Designing a minibinder against bacterial FabG

The binder covers a largely hydrophobic surface on a portion of FabG, the 3-oxoacyl-[acyl-carrier-protein] reductase of bacterial fatty acid synthesis. This surface combines beta strands with a neighbouring helix and has polar residues around its rim. All structures and binding outcomes here come from a prediction model, with nothing measured at the bench.

The target sequence is: MEKQLDGYVAIVTGSTKGIGKAIAKDFAMKGADVVVIGTNKERAEKVVKELEQLGSKSFYKILDVSDFDAVHQAMDKVLQKMGKIDILVNNAGITKDNLLMKMSE

The starting binder, 94 residues long, is: EEEERLRLRARLGSERIRIGGREYGVPFYLRLRLGSREQVVRLYQLSDDEESRRRFLAFAEVIYESIRRVLEEAGDEEALRELDRAWEEFLRNQ

At the outset, the binder strand containing R42 and Y44 pairs with the target backbone at N90 and L88, while a binder helix lays F59, V62 and I63 across the hydrophobic face. Each step modifies the best design so far, and changes are named by binder position.

The first step combines F59W and V62A, and the model expects binding to fall. Tryptophan reaches the same pocket as phenylalanine, lined by target L5, Y8, A10, F27, A32 and I87. Alanine keeps target F27 but trades D26 for K30. The binder moves, and its R55 loses a salt bridge to target D86. An oversized ring or an undersized neighbour could be responsible.

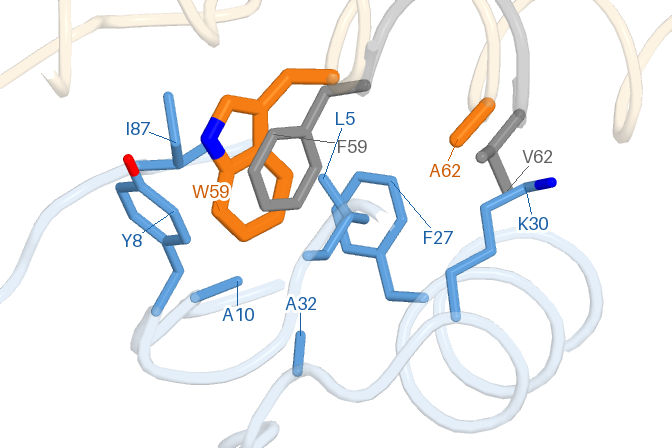
F59W and V62A near target L5, Y8, F27, K30 and I87, with old side chains gray, new ones orange and target residues blue. Each close-up shows one of several predicted models, with close polar atoms joined by dashes; the description keeps to bonds found in a majority of the models.

Introduced into the starting design, L43Y and R55S produce no net change in predicted binding. On the strand, tyrosine keeps target I87 and adds V89, which binder I63 stops touching. On the helix, serine stays against target Y8 but cannot form the salt bridge to D86. Either that bridge is dispensable or the tyrosine compensates. Neither change is kept.

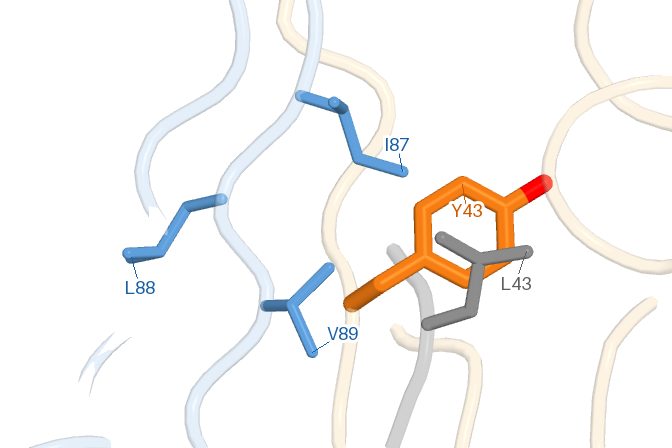
L43Y beside target I87, L88 and V89.

Per the model, Y24R probably leaves recognition of the target intact. Neither side chain at this strand position makes a lasting contact with FabG, which may be why an aromatic ring can give way to a positive charge. The design keeps Y24.

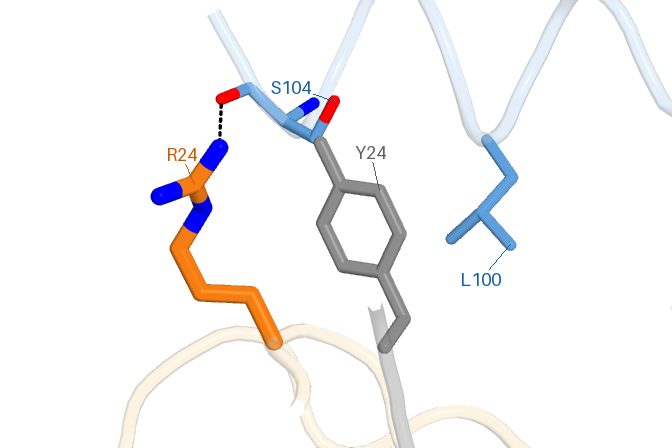
Y24R, shown with target L100 and S104.

Relative to the starting design, I17V, Y24H and R69Y give an equivalent binder in the prediction. Strand positions 17 and 24 stay off the interface. Tyrosine at helix position 69 gives up the salt bridge to target D26, while binder L34 picks up target I19. The bridge seems expendable in this combination, but the set is not adopted.

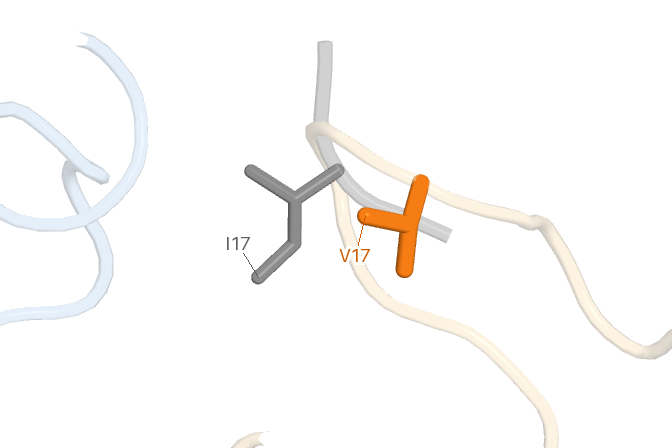
I17V, with the old binder laid onto the new pose and no target residue close enough to draw.

For I67F, the model expects binding to hold. Both hydrophobic side chains reach from the helix to target I19. The binder adjusts its position, bringing its V70 onto that same residue but breaking the hydrogen bonds from its Q39 to target N91. The gain and loss may cancel, and I67 stays.

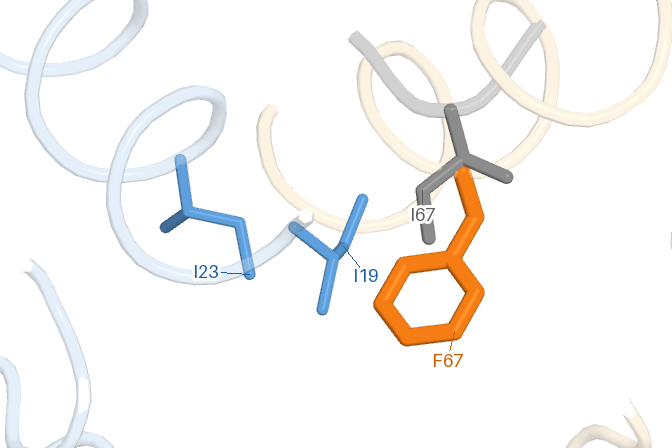
I67F next to target I19 and I23.

Made together, R33E and D76A produce a predicted gain in binding. Neither the strand position nor the loop position touches the target steadily, before or after. The binder settles differently, with new backbone hydrogen bonds from its E38 and V40 to target I94 and A92, although Q39 loses its bond to the target N91 backbone. The longer strand pairing may be the benefit, reached indirectly. Both changes carry forward.

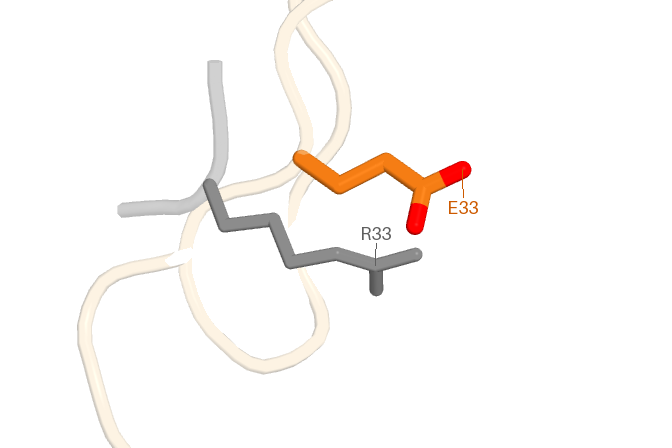
R33E, with no target residue near enough to be drawn.

According to the model, Y44K, F56K and F59I probably impair recognition. Y44 had paired with target L88 and hydrogen bonded to N90, and F56 had rested against target I87. Neither lysine holds a contact. Isoleucine at 59 retains only target L5 and Y8, and the binder docks another way. Stripping aromatic rings from a greasy interface is a plausible cause, though the blame cannot be divided.

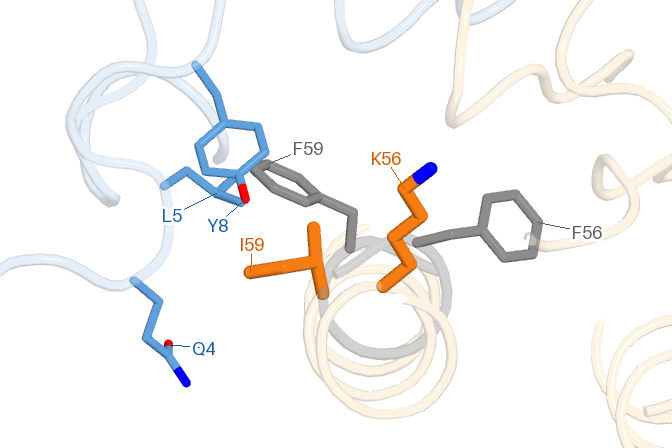
F59I and F56K near target Q4, L5 and Y8, with the old binder laid onto the new pose.

Compared with the best design so far, Q39E, L46N and V70I make an equally good predicted binder. Glutamate on the strand leaves target N91 for I19. Asparagine in the loop exchanges hydrophobic contact with target I85 and I87 for a hydrogen bond to the I85 backbone, and isoleucine on the helix reaches target I19. These look like even trades, and none is kept.

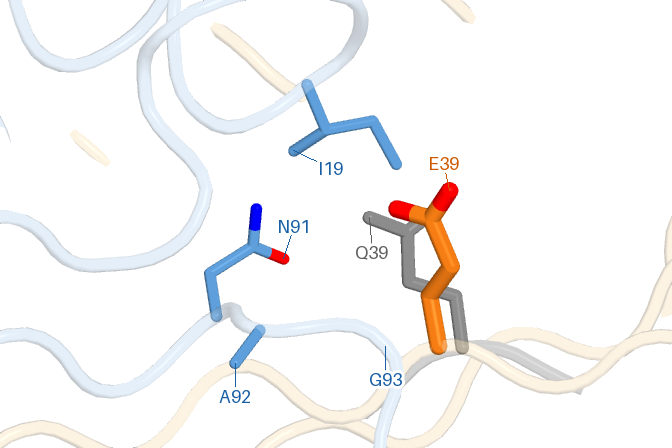
Q39E among target I19, N91, A92 and G93.

With R18I, Y44G and V62R, the model expects binding to fall sharply. It cannot place the binder reliably, so the new contacts are unknown. R18 had no steady partner, but glycine removes the ring beside target L88 and generally destabilises strands. Arginine puts a long, charged chain where valine met target L5, D26, F27 and K30. Either could be disruptive.

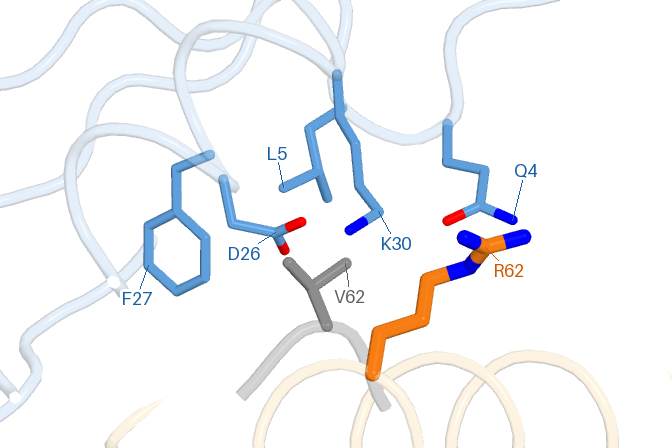
V62R, shown with target Q4, L5, D26, F27 and K30.

Added to the best design so far, I19V and V62L produce a large predicted loss. The shortened strand residue at binder position 19 now only grazes target H72. Leucine keeps target L5, F27 and K30 but loses D26. The binder's E38 backbone bond and R55 salt bridge also go, despite new bonds from L46 and S47 to target D86. Every replacement of V62 has come in a losing design, suggesting a size preference, but none was tested alone.

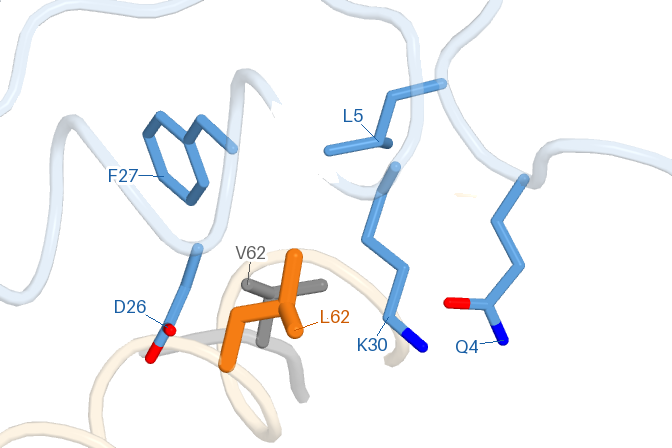
V62L against target L5, D26, F27 and K30.

Per the model, S14T, G25P and L30I probably enhance recognition. These loop and strand positions have no steady target contact in either form. The binder shifts so that its V41, A58 and I67 meet target I23, Q4 and I19, while E38 loses its backbone bond and V62 leaves target L5. Proline and beta-branched residues restrict the backbone, so a firmer fold is one possible explanation. All three changes are kept.

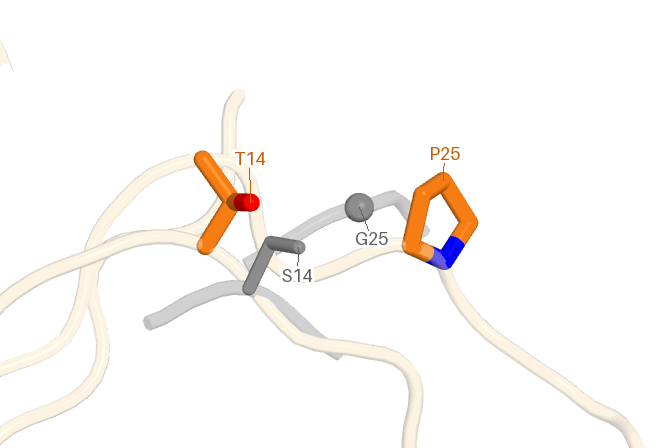
S14T and G25P, with no target residue within drawing range.

Relative to this updated design, R37Q and A76G give an equivalent binder by prediction. Arginine on the strand had leaned on target I94, whereas glutamine only brushes T95 and N98. Loop position 76 remains out of contact. The I94 contact appears to matter little, and the pair is set aside.

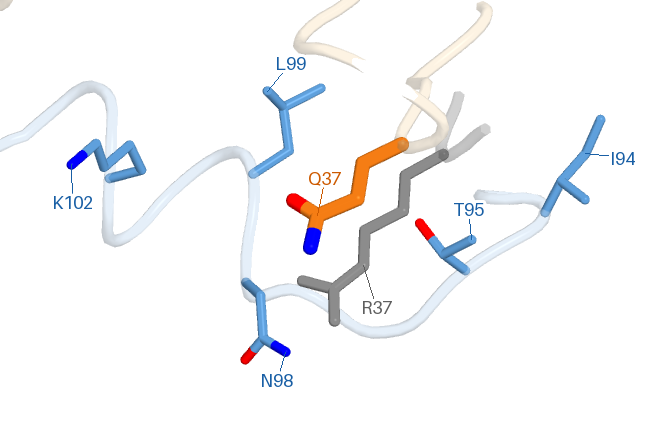
R37Q near target I94, T95, N98, L99 and K102.

For V40W and S66M, the model expects a steep fall in binding. Tryptophan preserves the strand's backbone bond to target A92. Methionine on the helix keeps target I23 and adds I19, but sacrifices serine's hydrogen bond to D26, and the binder moves. A small polar residue may suit this spot better, although the bulky tryptophan could also be at fault.

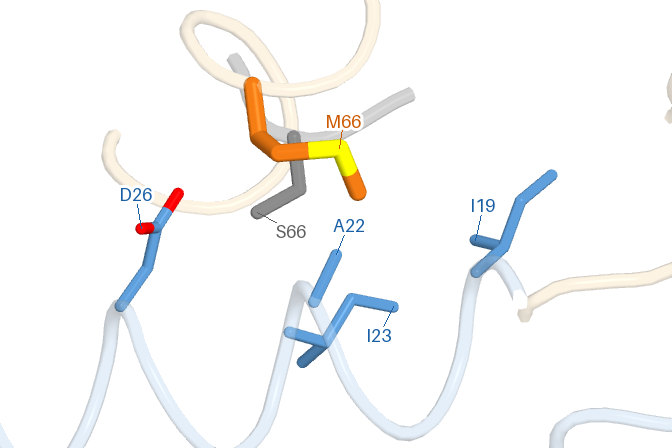
S66M beside target I19, A22, I23 and D26.

Introduced together, L32M, R54E and R55Q produce a loss in predicted binding. Methionine on the strand makes fuller contact with target I19, and helix position 54 stays off the target. Glutamine at 55 keeps target Y8 but loses D86. Since R55S dropped the same salt bridge without a net cost, the bridge alone is a doubtful explanation. Removing neighbouring positive charges near that aspartate may contribute.

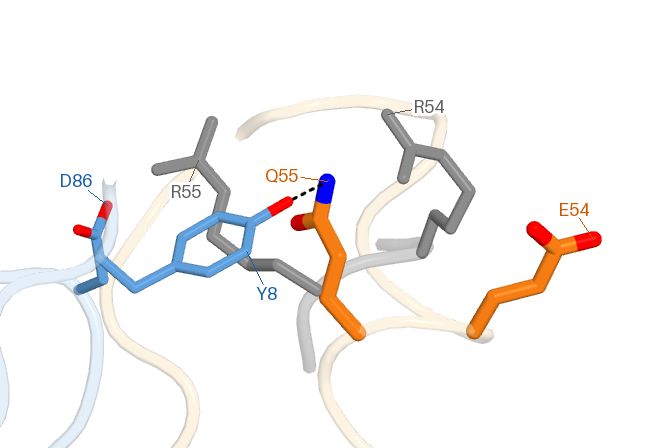
R55Q and R54E, shown with target Y8 and D86.

The model suggests that A76W probably enhances recognition. This change stands alone, so it earns the credit and is carried forward. Yet tryptophan, like alanine, makes no steady target contact from this loop, and the contacts do not explain the gain.

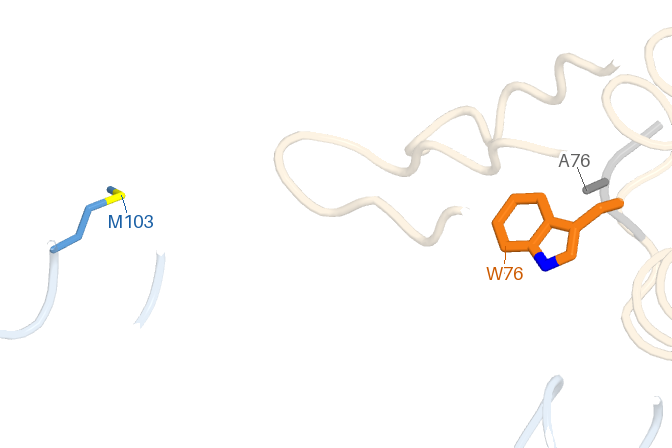
A76W, shown with target M103.

Against the best design so far, Y44M and I63A make a much poorer predicted binder. Methionine loses the pairing with target L88 and ends up by K102 as the binder adopts a different placement. Alanine only skims target F27 and I87, where isoleucine had fitted against I23, F27 and V89. Weakening the strand and helix anchors together probably undoes the original fit.

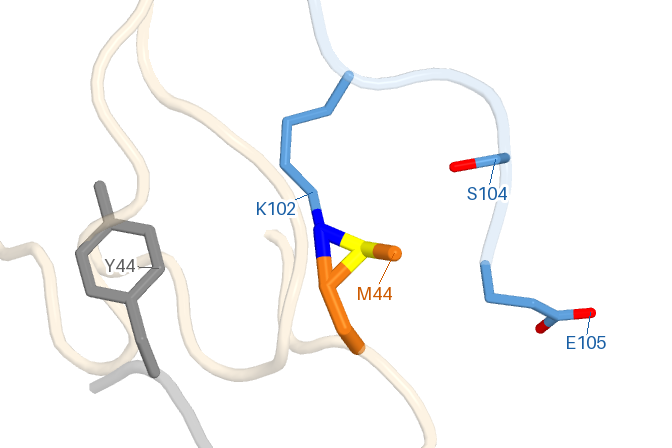
Y44M near target K102, S104 and E105, with the old binder laid onto the new pose.

For E51I and S52V, the model expects binding to hold. At the start of the helix, isoleucine replaces hydrogen bonds to target Y8 with nonpolar contact, and valine sits more closely against target Y8 and D86. Binder S47 loses its hydrogen bond to that aspartate. This rim seems to accept either chemistry, and the earlier residues stay.

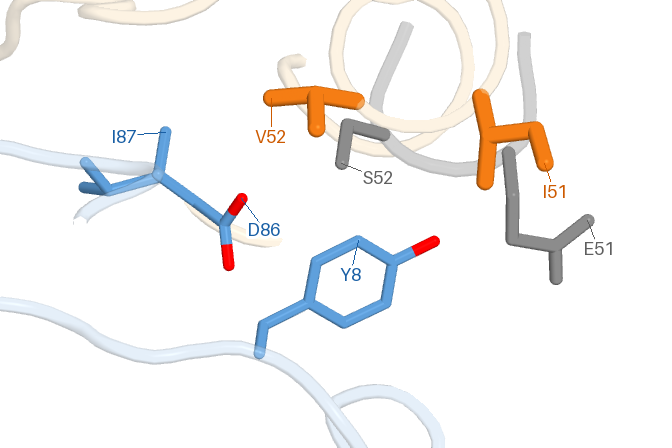
S52V and E51I beside target Y8, D86 and I87.

Introduced on its own, Y44F produces a predicted loss in binding. Phenylalanine preserves the backbone bond and side-chain contact with target L88 and also touches N90, while binder S47 loses its hydrogen bond to target D86. Only the hydroxyl has been removed, so it appears to matter. It has no steady hydrogen bond in the best design so far, however, leaving the reason uncertain.

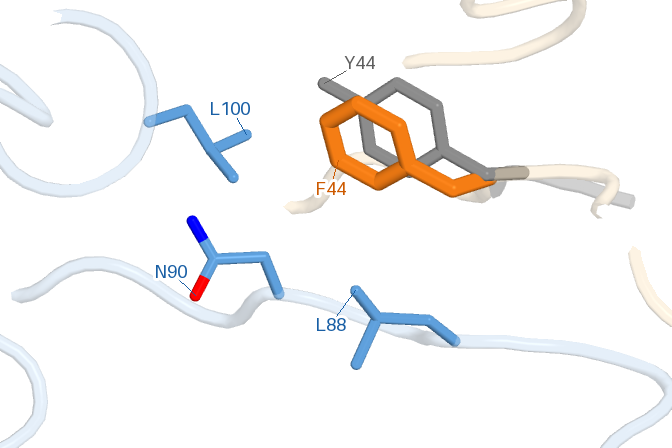
Y44F with target L88, N90 and L100.

Per the model, R42L and I63L probably impair recognition severely. Leucine at 42 maintains the backbone bond to target N90. Leucine at 63 keeps target I23 but loses F27 and V89, and binder E51 and R55 lose hydrogen bonds to target Y8 and Q4. As with I63A, a poorer fit in the hydrophobic centre is a likely contributor, though R42L may share the cost.

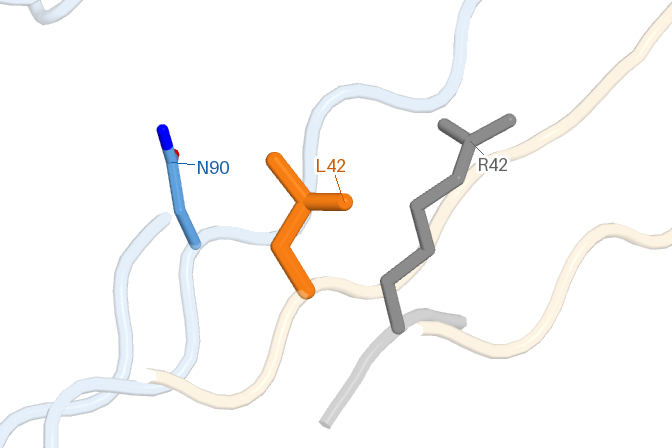
R42L beside target N90.

The best design overall carries S14T, G25P, L30I, R33E and D76W, the last reached by way of alanine. Its predicted binding is far better than that of the start, and the model is confident in the interface.

The final sequence is: EEEERLRLRARLGTERIRIGGREYPVPFYIRLELGSREQVVRLYQLSDDEESRRRFLAFAEVIYESIRRVLEEAGWEEALRELDRAWEEFLRNQ

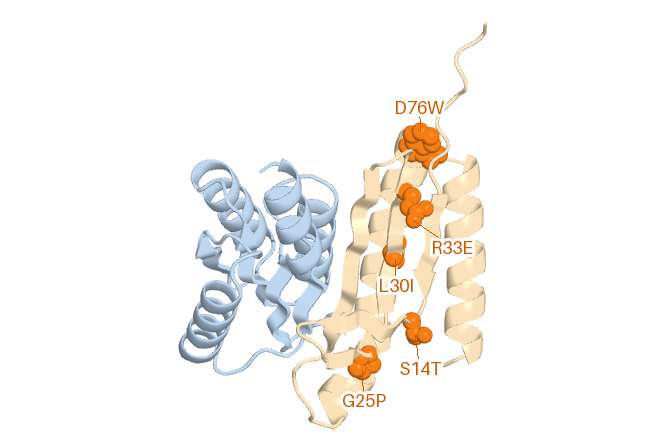
The final complex, with the target pale blue, the binder pale orange and side chains that differ from the start as orange spheres.

For this target, the predictions favor a binder strand that pairs through R42 and Y44 with target N90 and L88, with tyrosine specifically at 44. On the helix, they favor phenylalanine at 59 against target L5, Y8, F27 and I87, compact valine at 62 beside target F27, and isoleucine at 63 against target I23, F27 and V89. A small hydrogen-bonding serine at 66 suits target D26, and a hydrophobic residue at 67 covers target I19. Evidence for 59, 62, 63 and 66 comes only from combined changes.

The predictions disfavor resizing or reshaping those central side chains, adding charge among them, or replacing Y44. Rim positions such as 39, 46, 51, 52 and 69 look more forgiving, though extra hydrophobic contact there brings no net gain. Every retained change lies at a position without steady target contact, so the predictions favor preserving the core interface while varying the scaffold that presents it.